# Side-chain choices in a nanobody against L-threonylcarbamoyladenylate synthase

Target, L-threonylcarbamoyladenylate synthase from Deinococcus: MQRAAQVIRTGGVVGYPSETVWGLGVLPPFAGVLVERKGREAGKPLQVSCANRSSALSFCQASPALLALLDLLPGPLTIVTPAREWCPPEVAPEGLVGVRVPDHGLAQALLRETGPLLTSSLNRAGEPAARTFAQAQAYGLADVLLGAAQDEAGGLASTVVQLPSGAGKAARILRVGAFPVSRLRAVLEACGVRLTT

Starting nanobody (VHH): QVQLQESGGGLVQAGGSLRLSCTTSGLTSRLYDMSWFRQAPGEEREFVGAIIPVWGGTDYADSVKGRFTISRDNAKNTFYLQMNSLKTEDTAVYYCAASRYIVLERSEEYDYWGQGTQVTVSS

Predicted complex (target, then binder):
């Protein structure tokens, strides 16, 4: 844990397990290193991974729908929503930020030690995300891997939902993953927010 | 252990300026949110503003926007609250606070607090 946290603080890339897939994490000034190593398409936003819902809320403009969705965390759900004014463009491109609280002990311990990270799946662009420690190691994308040979991910990516930026607009599913869309719809409709796919 | 100490409080005329300092010590490389709060007698503690150095940002309460500025000097392990165009309603005890998380106005979530420094603005 302490080595991984030190790697993060000095601008390195840490690989870590989650309940979805293995992830890569960096501090914001070093997001370019992660993007370059993955061969990730320029302009595709990274998500902000947080240790808890209160930390995730610090990035977001509050709304009843957001607060209701944050109560579903930790879990395999990424919420894309209007960002708070303090968020710089590399965190909130076009004024939107993606936040998640992973439901995995090692991921939470890392985020507790480092604070929030810009994160992405552990894979080269167009290739499958790592589900096992061996797969994560074989990619060679991280400067350090957190975990051991028995640490595995669930295999499905997070579900990604985008909240509307204005009154009367619908939320949108950006990716169907491990979190059930029917559960998202129920929560959002209780707040008067329609969900489209 | 992280420790915070405020200084620079005092008496100032309305319309004047004052700069508060918060000196930090301990594991300060783990701090992601450094903030100022204030509390007037009989009132709840009020958020003034925060600086988030690694993520690159500042956030201010509406009541102080454009009048107050938070800055940091890493070489001195100190962050500052520059207060301009002071009003009598700015009279309060000012506290610095710090967190390993970005928590902004949520005072109950800060890990570390200073002891406070009095600011009195007279008319």

The site combines a nonpolar patch around target F59, W86 and P116 with a polar border that includes target S54, S58, R84 and E85. The binder approaches it mainly through CDR2 and CDR3. Numbering is sequential along each chain, not by an antibody scheme.

All structures and effects on binding here are computed predictions, plausible but unmeasured. Each variant is built on, and compared with, the best design so far, called the working design.

## The CDR3 and CDR1 loops

Problem: How does I102L, in the binder's CDR3, affect the design?

Solution: It ranks lower. I102 packs against target S58, F59 and W86, and its backbone hydrogen-bonds to S58. Leucine is just as nonpolar but branches differently, and in this background the complex cannot be modelled with confidence.

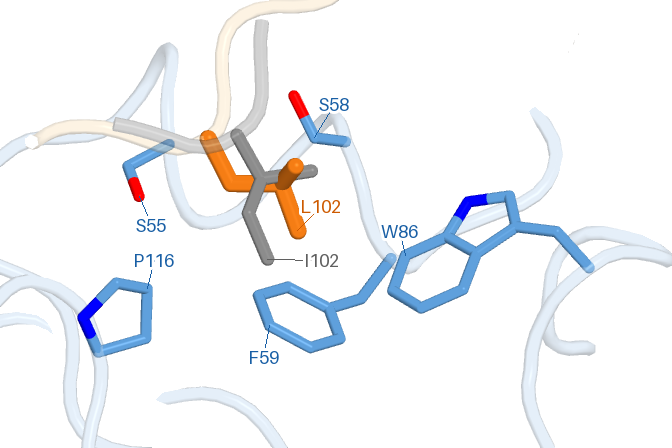
I102L beside target S58, F59 and W86, with the old side chain gray, the new one orange and target residues blue. Dashes in these pictures mark polar contacts in a single prediction; the text counts only contacts that most of the models share.

Problem: What happens with I102N/E109Y, both in CDR3?

Solution: Predicted binding is much weaker, and no reliable pose emerges. Asparagine puts a polar amide where isoleucine meets aromatic rings, while tyrosine displaces a glutamate that hydrogen-bonds to target S54. Either replacement could be responsible.

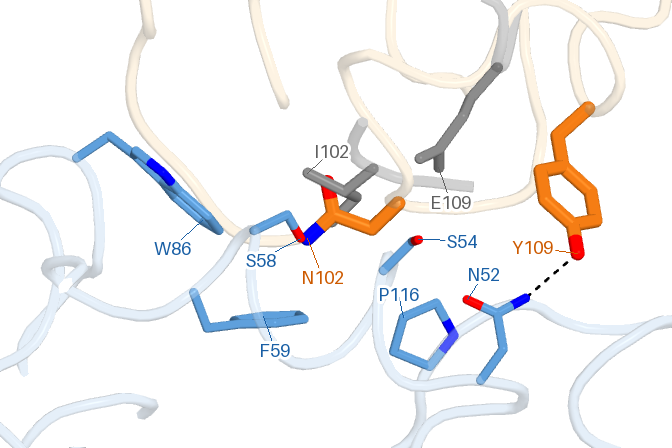
I102N/E109Y with target S54, S58, F59 and W86.

Problem: What does Y32Q do in CDR1?

Solution: The variant ranks far higher and becomes the working design. Y32 has no consistent contact with the target, whereas Q32 hydrogen-bonds to the backbone of target T114. A slim, flexible amide probably reaches this loop more easily than a rigid ring. Binder Y101 stops packing on target R112, but the net effect is favorable.

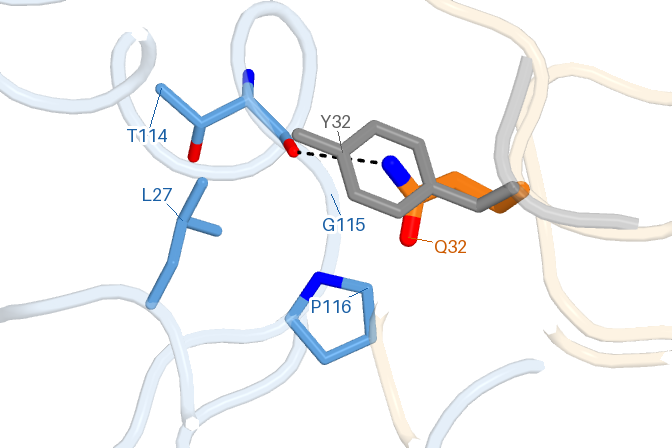
Y32Q near target T114, G115 and P116.

## Polar contacts and their neighbors

Problem: How does the design respond to R106G in CDR3?

Solution: Predicted binding weakens sharply. R106 hydrogen-bonds to target S54, including its backbone, and to S58. Glycine has no side chain to offer these serines and may also loosen the loop. The variant's placement is uncertain.

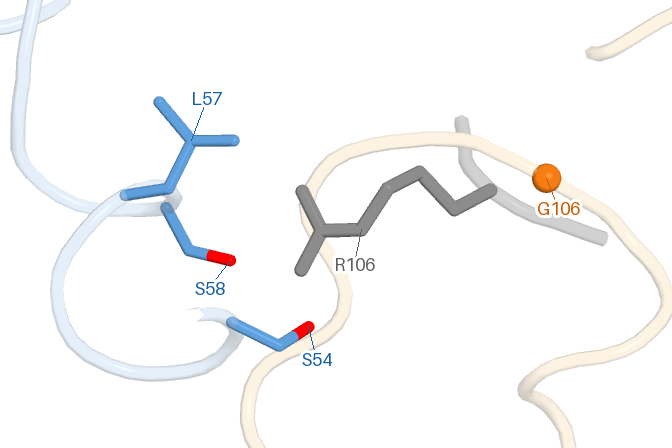
R106G, shown in the working design's pose, with target S54, L57 and S58.

Problem: Where does D59Y/R106M, spanning CDR2 and CDR3, rank?

Solution: Far lower. Binder Y59 trades the aspartate's salt bridge with target R84 for a hydrogen bond, and packs on target E85 and W86. M106 makes no lasting contact, and hydrogen bonds from the binder's I102 backbone and E109 to the target serines also vanish. Given R106G, losing the arginine is a likely cause, though D59Y may contribute.

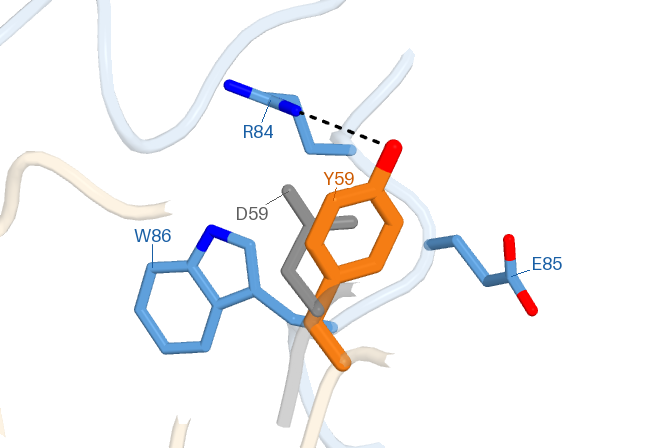
D59Y with target R84, E85 and W86.

Problem: What is the effect of R30Y/R100I, in CDR1 and CDR3?

Solution: The ranking is essentially unchanged, so the working design stays. R30 forms a salt bridge with target E113 but lies near the like charge of target R9; Y30 simply packs on R9. R100 only grazes target R112, and I100 has no stable contact. Binder Y101 gains a hydrogen bond to the R112 backbone and packing on target G115. Gains and losses may cancel.

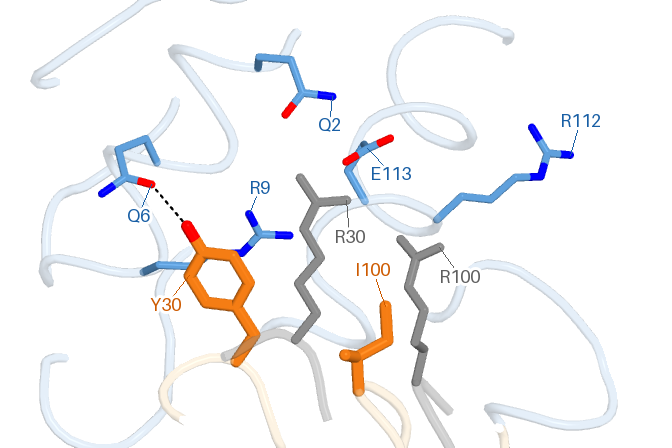
R30Y/R100I with target R9, R112 and E113.

Problem: How does I52M in CDR2 fare?

Solution: Predicted binding is stronger, and M52 joins Q32 in the working design. Both side chains pack on target W86, but flexible methionine may fit the ring better and let the binder settle. Elsewhere, binder R30 now packs on target R9, R100 forms a salt bridge with target E113, and Y101 hydrogen-bonds to the backbone of target R112.

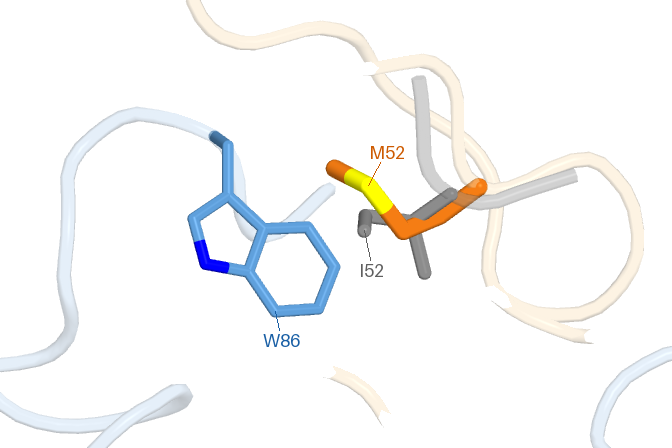
I52M beside target W86.

## The surface around target W86

Problem: What follows from L104I in CDR3?

Solution: The variant ranks much lower. L104 packs across target S58, R84 and W86, while I104 retains only W86. Isoleucine branches nearer the backbone, so it probably cannot cover the same surface despite having the same atoms.

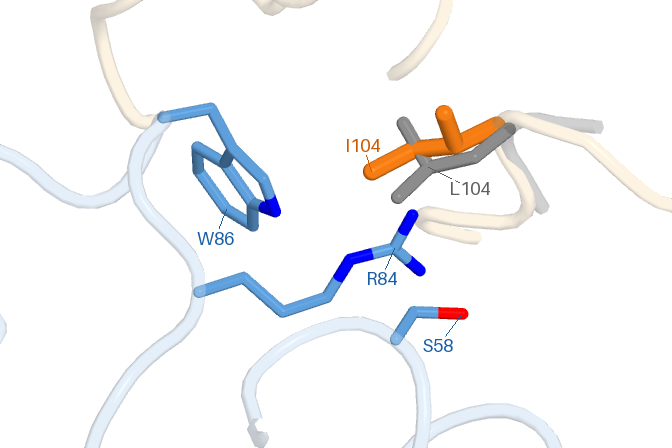
L104I with target S58, R84 and W86.

Problem: What does I102F do in CDR3?

Solution: It makes predicted binding far weaker. F102 keeps the isoleucine's backbone hydrogen bond and packing partners, and even adds target P116. However, binder R100 loses its bonds to target R112 and E113, and Y101 leaves target G115. The bulky ring may push the loop out of place, although the contacts alone do not establish this.

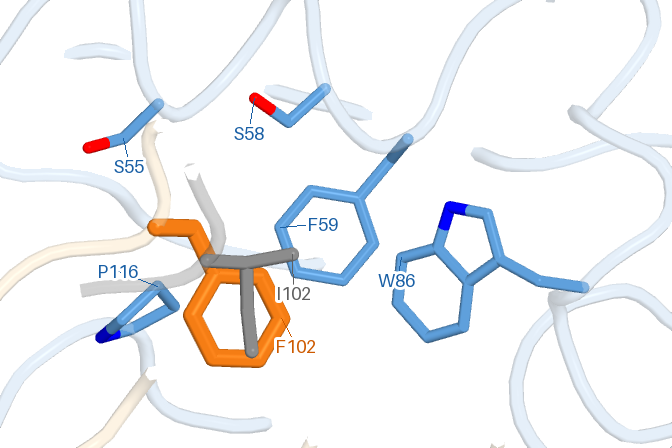
I102F with target S58, F59, W86 and P116.

Problem: How does L104D compare with the working design?

Solution: It ranks far lower. The binder adopts a different pose, with D104 against target L146 instead of S58, R84 and W86. A salt bridge to R84 might seem available, but a short, charged side chain is probably a poor substitute for leucine against the tryptophan.

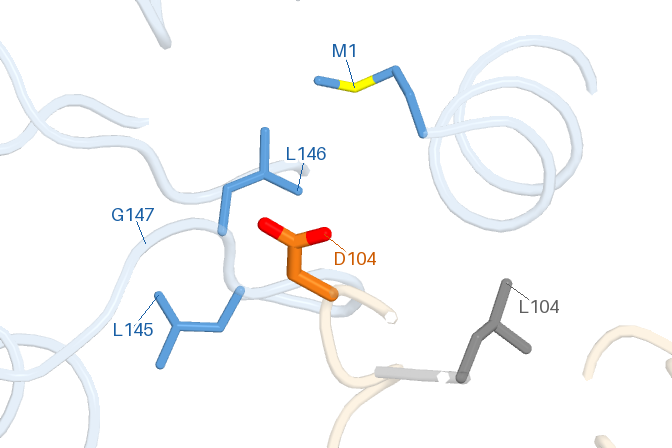
L104D near target L145, L146 and G147, with the earlier binder laid onto the variant's pose.

Problem: And the uncharged L104N?

Solution: Predicted binding is again much weaker. N104 only brushes the leucine's partners, target S58, R84 and W86, and binder R100 loses its salt bridge to target E113. Taken together, the replacements at 104 suggest that both leucine's shape and its nonpolar character matter.

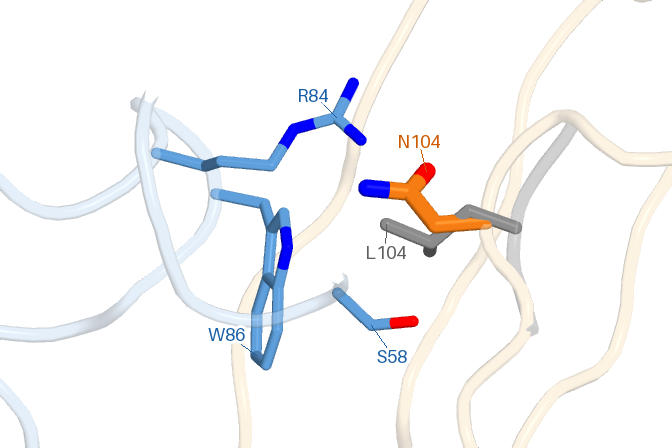
L104N with target S58, R84 and W86.

Problem: What is the result of W55R in CDR2?

Solution: The ranking falls steeply. Binder W55 nestles among target P28, V48, F59, W86, V91, P116, L117 and L118. Arginine is also large, but it would bring a charge into this hydrophobic pocket and lacks the broad ring system to fill it. That probably explains why no dependable pose is found.

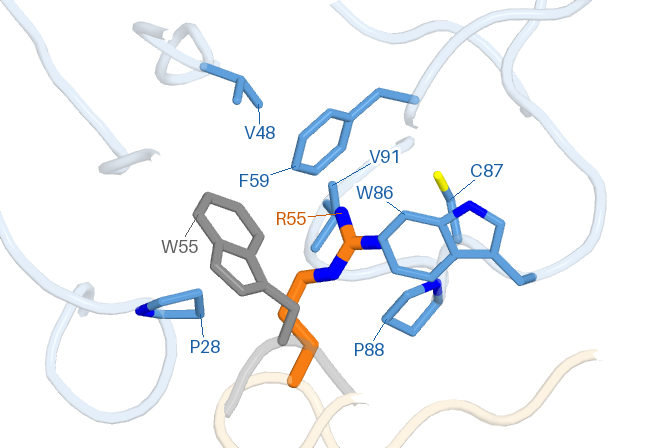
W55R, shown in the working design's pose, among target P28, V48, F59, W86 and V91.

## Along CDR2 and CDR3

Problem: How does T58V in CDR2 rank?

Solution: About level with the working design, which is retained. Threonine and valine have similar shapes, and each makes only glancing contact with target W86. The hydroxyl appears to add little.

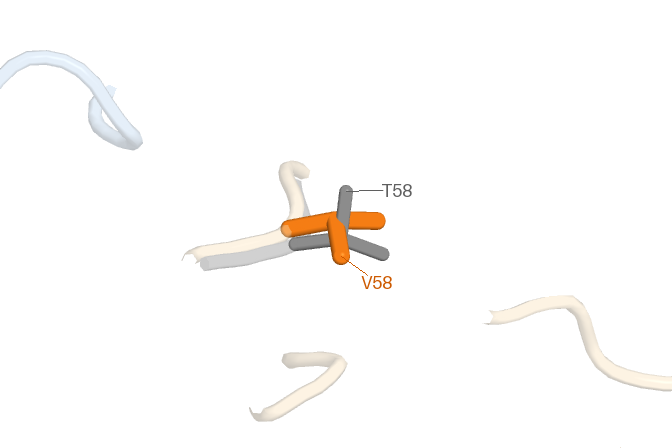
T58V, with no target residue near enough to be drawn.

Problem: What happens with R100A in CDR3?

Solution: Predicted binding hardly changes, and the replacement is not kept. R100 hydrogen-bonds to the backbone of target R112 and forms a salt bridge with E113, while A100 merely skims target G115. These bonds seem dispensable, perhaps because water competes for them. Their loss is therefore unlikely to explain the drops with I102F and L104N.

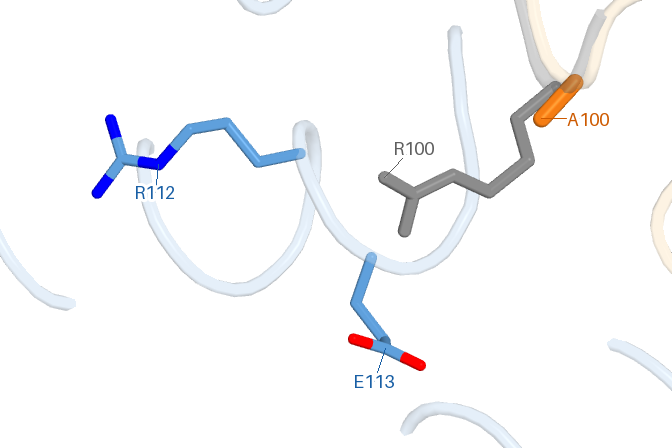
R100A with target R112 and E113.

Problem: How does the CDR3 pair I102E/V103I fare?

Solution: It ranks much lower, with no trustworthy pose. Glutamate would place a charge where I102 packs on target F59 and W86, whereas V103 has only marginal contact with target S58. Chemistry points to I102E, but this variant cannot separate the two.

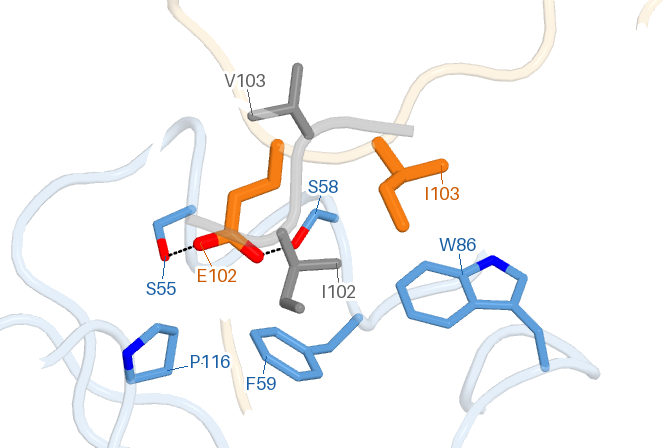
I102E/V103I with target S58, F59, W86 and P116.

Problem: What does V103I do alone?

Solution: It leaves the ranking much the same and is not carried forward. Like valine, isoleucine scarcely meets target S58. This tolerance implicates I102E in the previous drop.

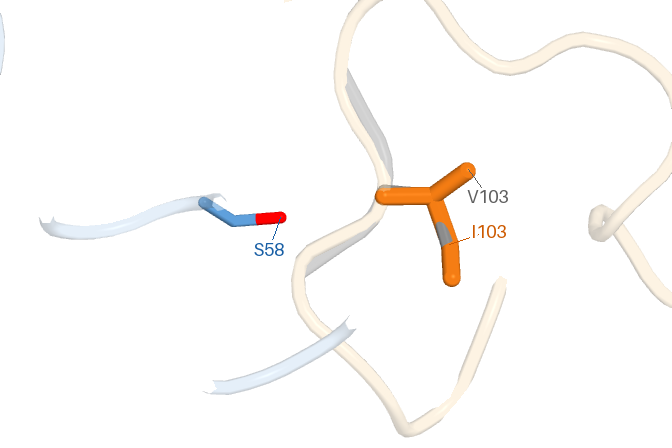
V103I beside target S58.

Problem: What comes of T58I/I102L, in CDR2 and CDR3?

Solution: Predicted binding is stronger, and both replacements enter the working design. Binder I58, like threonine, only grazes target W86. L102 still packs on target S58, F59 and W86, but without the backbone hydrogen bond. Binder Y101 gains packing on target T114, while R100 loses its bonds to target R112 and E113, and L104 its packing on target R84.

The contacts do not readily explain the gain, and neither replacement can claim it alone. I102L ranks lower in the starting design, so its effect may depend on binder Q32, M52 or I58.

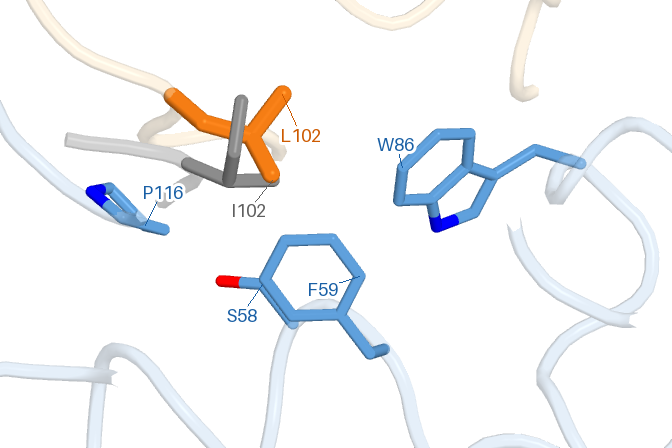
I102L with target S58, F59, W86 and P116.

Problem: How does D59G in CDR2 affect the design?

Solution: The ranking holds roughly steady, and D59 stays. The aspartate forms a salt bridge with target R84 and packs on W86, while glycine keeps only a faint touch on W86. Binder E105, which also pairs with R84 in the working design, may make that bridge redundant.

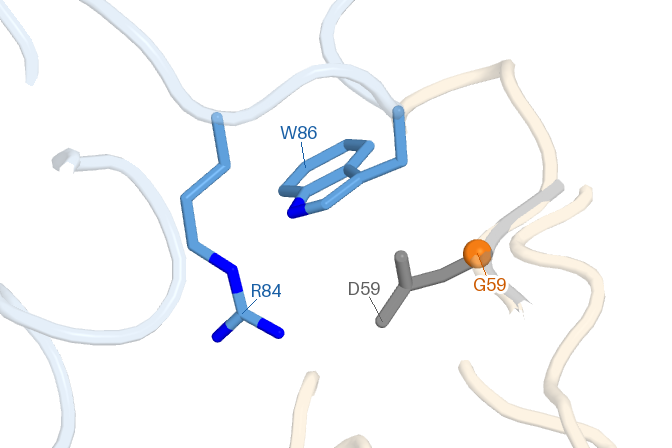
D59G with target R84 and W86.

## What this target wants

The best design carries Y32Q/I52M/T58I/I102L, ranks far higher than the start and has a confidently predicted interface.

Its sequence: QVQLQESGGGLVQAGGSLRLSCTTSGLTSRLQDMSWFRQAPGEEREFVGAIMPVWGGIDYADSVKGRFTISRDNAKNTFYLQMNSLKTEDTAVYYCAASRYLVLERSEEYDYWGQGTQVTVSS

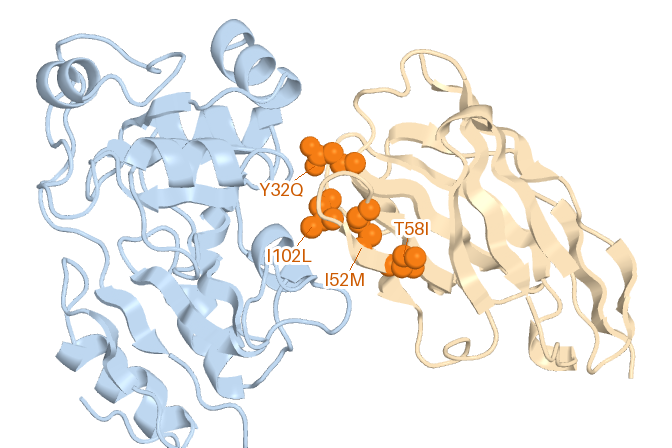
The final complex, with the target pale blue, the binder pale orange and side chains that differ from the start as orange spheres.

The predictions favor a closely fitted nonpolar core. In the binder, this means tryptophan at 55 for the target's hydrophobic pocket, methionine at 52 and leucine at 104 against target W86, and a branched aliphatic residue at 102 against target F59 and W86. Whether leucine or isoleucine serves better at 102 seems to depend on the background; leucine is favored here together with I58.

Around that core, the predictions favor binder R106 for hydrogen bonds to target S54 and S58. They also prefer glutamine to tyrosine at 32, although its bond to target T114 is not among the final design's contacts. Binder K65 and E105 pair with target E85 and R84, and Y101 lies along target E113 to G115, but these positions are untested. Binder positions 59, 100 and 103 tolerate the single replacements tried, even where a salt bridge is lost.

The predictions argue against charged or polar residues at binder positions 55, 102 and 104, a bulky ring at 102, isoleucine at 104, and removal of the arginine at 106.